Target, a pentatricopeptide repeat-containing protein from Pentapetalae: MKADKIWKFSSFLCIMEHYANRGDIHNSEKMFHRMRQAGYVSRARPYQTLLQAYINAKAPAYGIRERMKADNIFPNKSFAGQLAQVDAFRKTAVSDLLD

Starting minibinder, 94 residues: SEEEEEEEELEELLEEVGEEEVEKIMKSEAEIYEELLKMSPKDFKKVMKLIVKQVDDKEILVAMRKFLRIVRKEHPEYAEEVKEVIKMIRKKLQ

Here is the predicted structure of the unmutated complex.
């Protein structure tokens, strides 16, 4: 039973990482939502994977800190680095226009 | 034989965790395979290999092989890729 939940968490994460590595924000967010519905987002790893999708897409992650706070996810040093990278995309001329 | 093993495994799960929890587990598994079948054959193989690499539970590996045999029959466009993933699973089951 525990092994079953572990492999399903790992499987969802593998699929999400596939999309994240390609910068596919739409499908990464879709998989994140499915993981959330299944109760798998109480850990930092799904948020880190989601941030990687935004980094690879060079796109801002609007509202991500509020979402993390709502799920009681607080960044460590590596995670904070990912947040800093997406913050840089918010400050581009394009990101400022997409308010 | 495979059908008999599958039914015995399901009965054991129902006895252990209750019917409602087993239904949620089966639904999540279906969602995983639904997403995999949306991928190109090349991406399907890549992601399936990553999943199999992380799985050490033999009962789960047997279930994955059973699914892949169905994919091979019903989705010929995946046949070569499925063959490679099944080979990996068989090696882990040894």
């Amino acid at each position: 039973m525990k092994a079953d939940k572990i492999w399903k968490f790992s499987s969802f994460l593998c699929i999400m990482e596939h999309y994240a590595n390609r910068g596919d924000i739409h499908n990464s967010e879709k998989m994140f939502h499915r993981m959330r519905q299944a109760g798998y987002v109480s850990r930092a790893r799904p948020y880190q994977t989601l941030l990687q999708a935004y980094i690879n897409a060079k796109a801002p992650a609007y509202g991500i800190r509020e979402r993390m706070k709502a799920d009681n996810i607080f960044p460590n040093k590596s995670f904070a680095g990912q947040l800093a990278q997406v913050d840089a995309f918010r400050k581009t001329a394009v990101s400022d226009l997409l308010d | 034989s495979e059908e008999e093993e599958e039914e015995e495994e399901l009965e054991e799960l129902l006895e252990e965790v209750g019917e409602e929890e087993v239904e949620k587990i089966m639904k999540s598994e279906a969602e995983i395979y639904e997403e995999l079948l949306k991928m190109s054959p090349k991406d399907f193989k890549k992601v399936m290999k990553l999943i199999v690499k992380q799985v050490d539970d033999k009962e789960i590996l047997v279930a994955m092989r059973k699914f892949l045999r169905i994919v091979r029959k019903e989705h010929p466009e995946y046949a070569e890729e499925v063959k490679e993933v099944i080979k990996m699973i068989r090696k882990k089951l040894q």

The site was a largely helical face of the target, with W7, F12, C14 and I15 providing nonpolar surface around S11. Target D4 and K8 lay toward one end, and H18, R22, K30 and R34 toward the other. The binder met this face with helices 2, 3 and 4 and their connecting loops.

All structures and binding outcomes here were computed, and none was measured in an assay. Each design was compared with the best one preceding it, called the template.

## Design 1: I51Q, I60R

Introducing I51Q and I60R left predicted affinity about the same. Binder Q51 touched target W7 instead of C14, and R60 formed a salt bridge with target D4. The binder shifted, losing contacts with target K8 and F12, so gains and losses may have cancelled. The starting design remained the template.

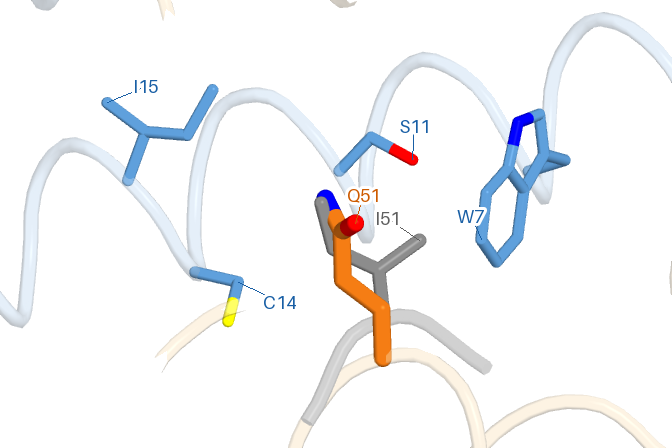
I51Q beside target W7, S11, C14 and I15, with the old side chain gray, the new one orange and target residues blue. Each close-up shows one of several predicted models, with close polar atoms joined by dashes; the text counts only contacts that most of the models share.

## Design 2: L10D, I25M

L10D with I25M improved predicted binding, and both were kept. Binder position 10 had no stable contact before or after. I25 had touched target K8, whereas M25 only grazed target D4. The binder shifted and brought its I51 against target W7, a possible benefit that could not be assigned to either mutation.

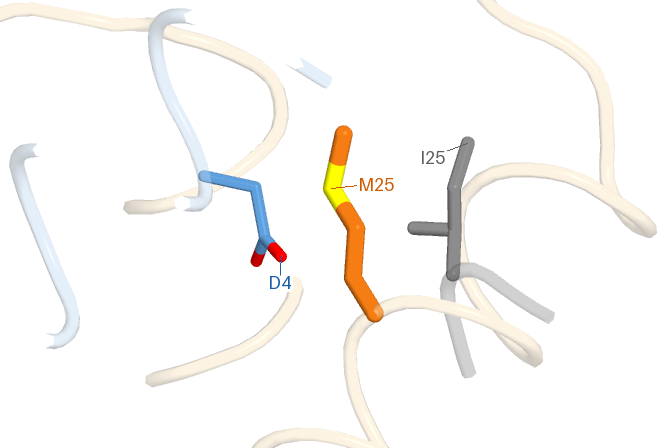
I25M near target D4, with the old binder overlaid on the new pose.

## Design 3: L50E

The L50E variant was predicted to bind more avidly and became the template. Both side chains only brushed target C14, so the contacts did not explain the gain. Added negative charge may have suited the site's basic residues at longer range.

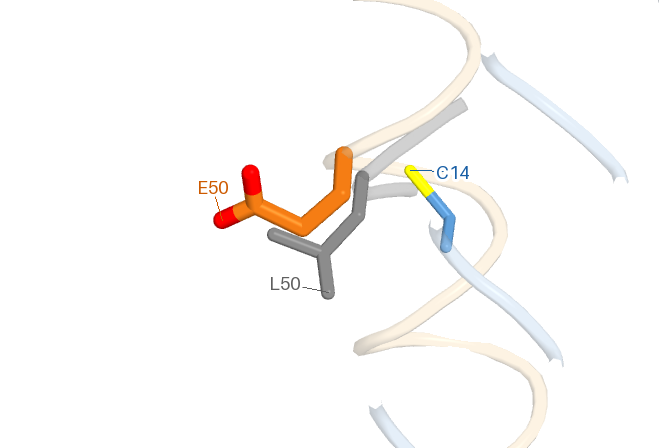
L50E near target C14.

## Design 4: K24R, K38E

With K24R and K38E, the modelled hold on the target loosened, and the pair was dropped. Binder E38 replaced a like-charge approach to target K30 with a salt bridge, normally a favorable exchange. However, R24 made only marginal contact with target D4, and binder E35 lost its hydrogen bond to target Y19. Neither mutation's share was isolated here.

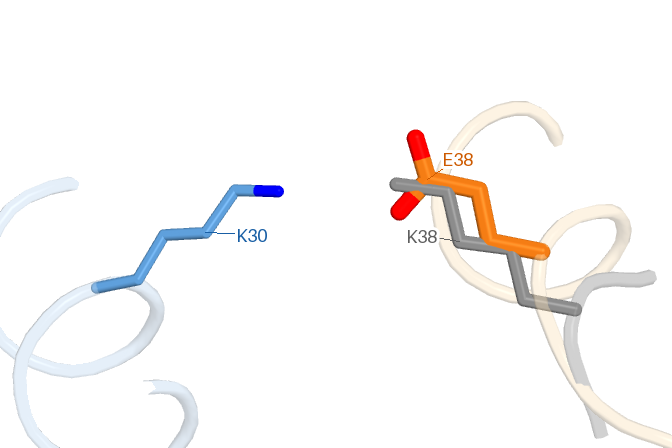
K38E beside target K30.

## Design 5: S28Y, E35R, Q54F, M64L

Together, S28Y, E35R, Q54F and M64L made predicted binding far weaker and were discarded. No reliable bound arrangement emerged, leaving the new contacts unknown. Binder E35 had paired with target K30 and R34, which might repel an arginine, but the other mutations could also have contributed.

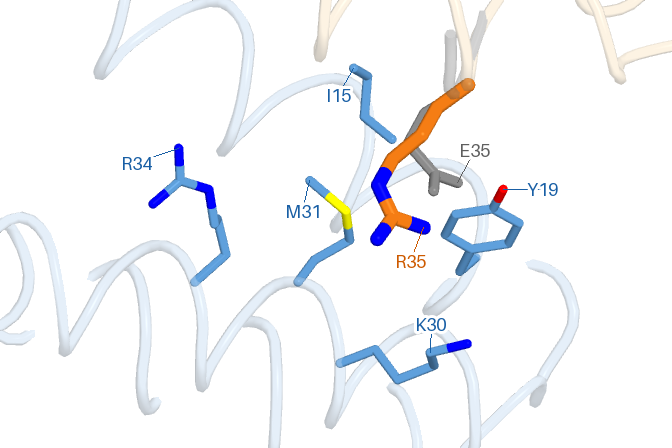
E35R with target I15, Y19, K30, M31 and R34.

## Design 6: E35A, V55T

Incorporating E35A and V55T boosted computed affinity, and both entered the template. Binder A35 still touched target I15 and M31 but gave up glutamate's salt bridges and hydrogen bond. Where V55 had scarcely reached target W7, the similarly sized but polar T55 lay against it and formed a hydrogen bond. That bond plausibly helped, and the polar contacts of E35 appeared dispensable in this combination.

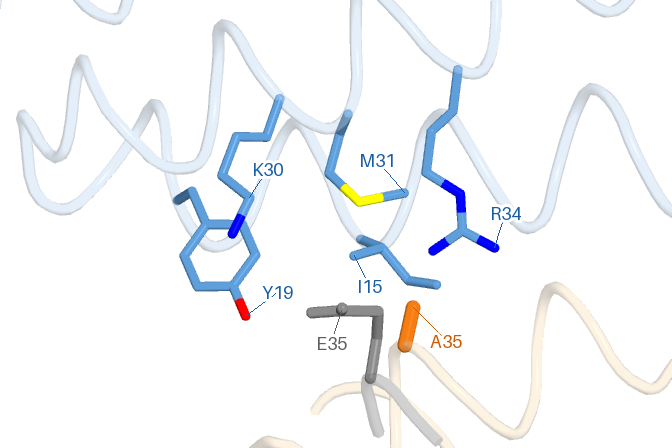
E35A with target I15, Y19, K30, M31 and R34.

## Design 7: I32L

Introducing I32L sharply lowered predicted affinity, so isoleucine stayed. Leucine touched the same target residues, W7, S11 and F12, but W7 lost its contact with binder I51 and its hydrogen bond with binder T55. Moving the side chain's branch point outward probably disturbed the fit around the tryptophan.

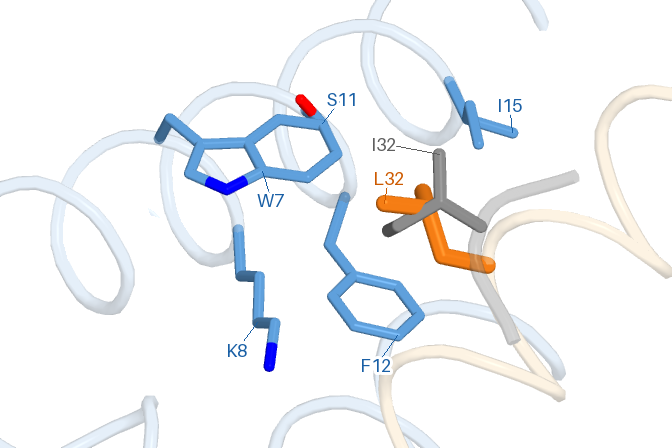
I32L among target W7, K8, S11, F12 and I15.

## Design 8: I51L

I51L greatly reduced modelled binding and was not kept. Leucine retained contact with target S11 and C14 but no longer reached W7, while binder V47 lost target C14 and I15. Since leucine and isoleucine have the same size and similar hydrophobicity, shape again seemed decisive.

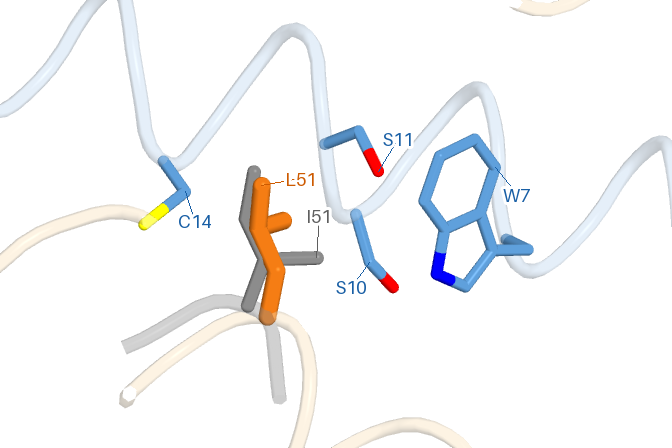
I51L beside target W7, S10, S11 and C14.

## Design 9: E31Y, I32K

The variant carrying E31Y and I32K was expected to bind far less avidly, and the template stood. It could not be placed on the target with confidence. Tyrosine removed the charge that had paired with target R34, and lysine put a charge where isoleucine had met target W7 and F12. Either could have been costly.

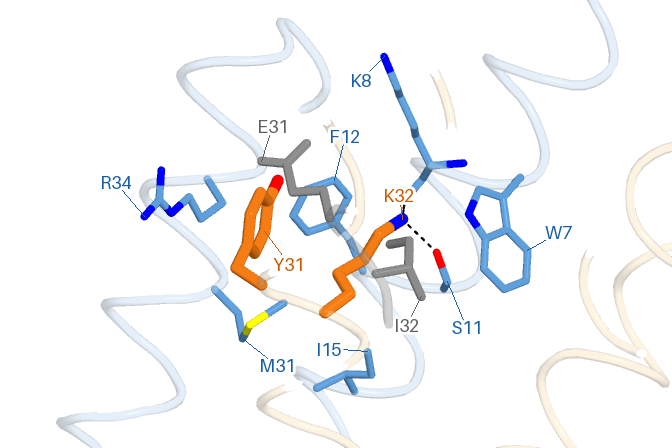
I32K and E31Y with target W7, K8, S11, F12, I15, M31 and R34.

## Design 10: K38E

With K38E alone, the predicted hold tightened, and the mutation was carried forward. Binder K38 had sat near the positive charge of target R34, whereas glutamate formed salt bridges with both K30 and R34. Turning repulsion into attraction likely explained the gain. Binder E31 also paired with target K8, and binder D43 gained a hydrogen bond to target H18.

The loss in design 4 may therefore have reflected K24R or the earlier template, in which binder E35 already engaged the same basic pair.

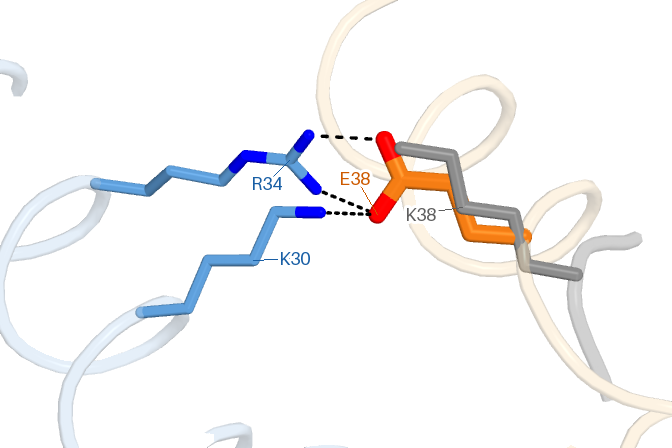
K38E beside target K30 and R34.

## Design 11: Y33F, E50L, Q54Y, T55E

Combining Y33F, E50L, Q54Y and T55E weakened predicted binding, and none was kept. Binder F33 still touched target W7, but Y54 found no lasting partner, and E55 traded the hydrogen bond to W7 for a salt bridge with target K8 as the binder shifted. Losing that bond and reversing the helpful L50E were both plausible costs.

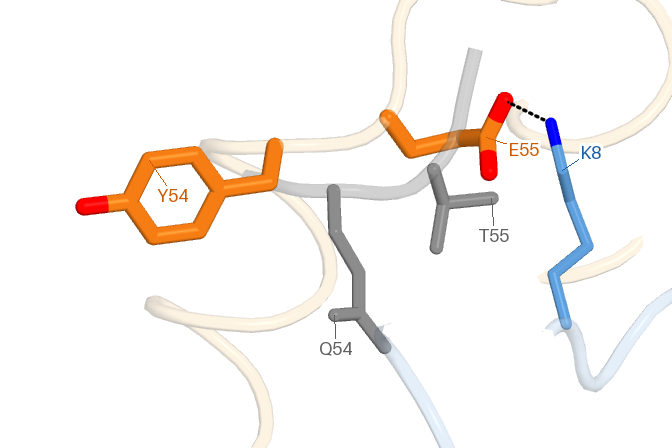
Q54Y and T55E with target K8, the old binder overlaid on the new pose.

## Design 12: M25R, I32L, E38Q, M39H

Incorporating M25R, I32L, E38Q and M39H cut computed affinity severely, and the set was rejected. There was no dependable model of the complex. I32L had already been damaging alone, and E38Q removed the charge facing target K30 and R34. Both were suspects, though the effects of M25R and M39H remained unresolved.

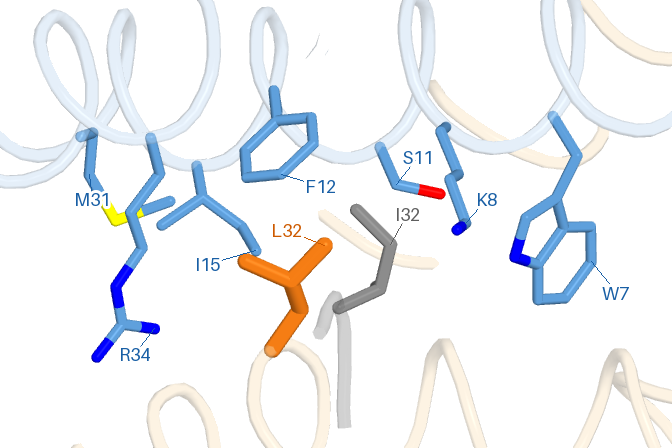
I32L with target W7, K8, S11, F12, I15, M31 and R34.

## Design 13: S28G, A35L, D43N, I51M

Introducing S28G, A35L, D43N and I51M greatly lowered predicted affinity, leaving the template unchanged. Binder G28 lost serine's hydrogen bond to target D4, and N43 lost the salt bridge to target R22. Target W7 lost both its contact with binder position 51 and its bond to T55. Binder L35 reached more of the target, but apparently could not offset these losses.

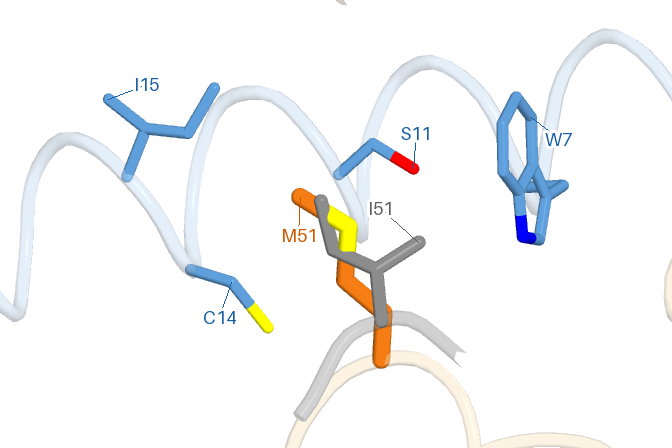
I51M beside target W7, S11, C14 and I15.

## Design 14: E29M, I32V, Q54K, I60F

E29M, I32V, Q54K and I60F together improved modelled binding and gave a new template. Binder M29 kept contact with target W7 while removing a negative charge near target D4. V32, branched near the backbone like isoleucine, held target W7, S11 and F12 and added K8. Binder K54 lay against target C14, and the larger F60 extended from target W7 to A3 and D4. Less repulsion and broader packing may both have helped, but no mutation was tested alone.

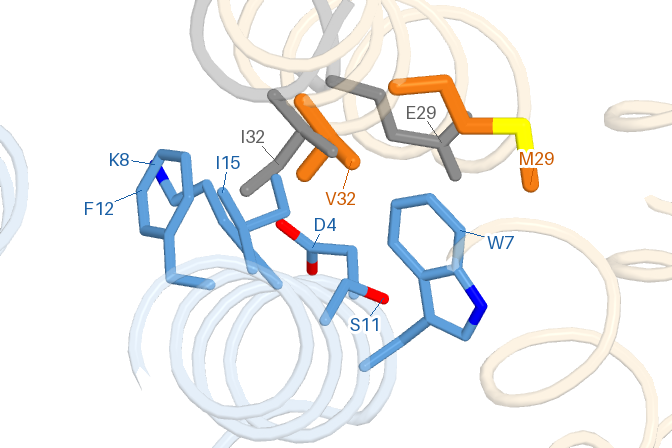
I32V and E29M with target D4, W7, K8, S11, F12 and I15.

## Design 15: A35F, L36D

The variant with A35F and L36D was predicted to bind far less avidly and was set aside. Its placement on the target was uncertain. Binder L36 had covered target I15, an unfavorable partner for charged aspartate, and phenylalanine may have been too bulky where alanine had met target R34.

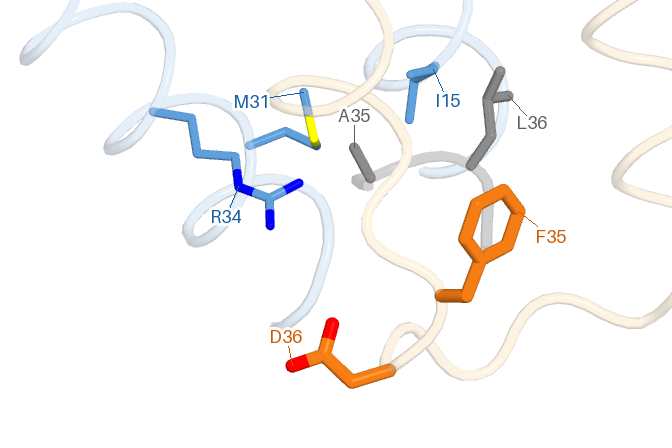
A35F and L36D with target I15, M31 and R34, the variant overlaid on the earlier design's pose.

## Design 16: I51H

With I51H, the computed hold loosened greatly, and isoleucine was retained. Histidine kept contact with target W7, S11 and C14 and added S10, so the contacts did not account for the loss. Burying a polar ring in place of a hydrocarbon side chain may have been the cost.

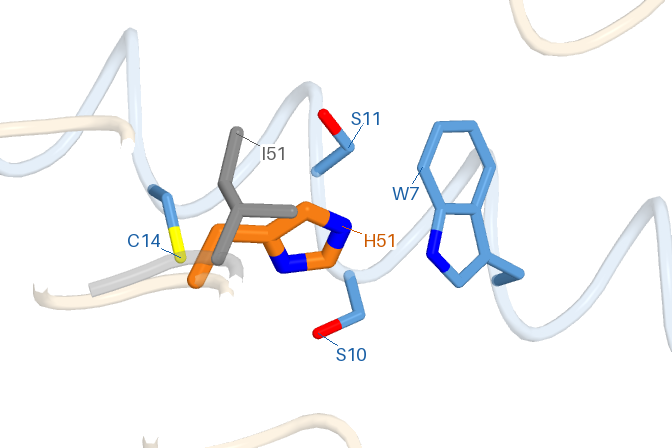
I51H beside target W7, S10, S11 and C14.

## What the predictions favored

Design 14 was the best overall, with a confidently modelled interface and far better predicted binding than the start. It carried L10D, I25M, E29M, I32V, E35A, K38E, L50E, Q54K, V55T and I60F.

Its sequence: SEEEEEEEEDEELLEEVGEEEVEKMMKSMAEVYEALLEMSPKDFKKVMKEIVKKTDDKEFLVAMRKFLRIVRKEHPEYAEEVKEVIKMIRKKLQ

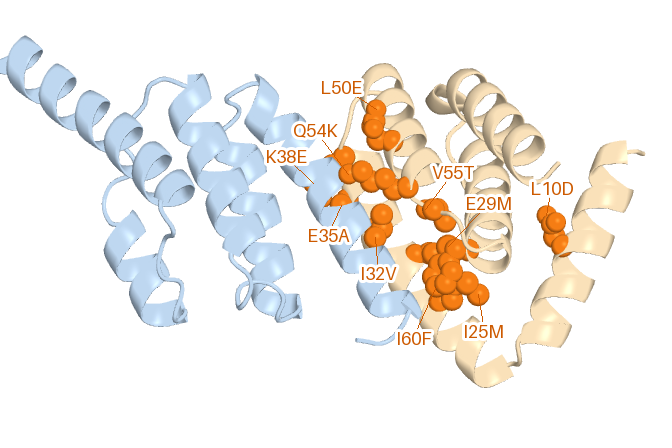
The final complex, with the target pale blue, the binder pale orange and side chains that differ from the start as orange spheres.

The predictions favored a close fit around target W7, supplied by nonpolar binder residues M29, V32, I51, F60 and M64 and a hydrogen bond from T55. Position 32 suited isoleucine or valine, and position 51 suited isoleucine, although glutamine was tolerated there alongside I60R. Binder L36, M39 and V47 extended the nonpolar cover across target C14, I15, H18 and Y19.

Around that core, the favored designs set acidic side chains against the target's basic ones: binder E38 against K30 and R34, D43 against R22, and E31 against K8. Glutamates at binder positions 38 and 50 each had support from a single mutation. Small side chains remained at positions 28, where serine bonded to target D4, and 35.

The clearest changes to avoid in the binder were leucine at 32 or 51 and histidine at 51. Evidence from combined mutations also argued, less firmly, against charge at 32 or 36, a bulky or basic residue at 35, and giving up the hydrogen bond to target W7.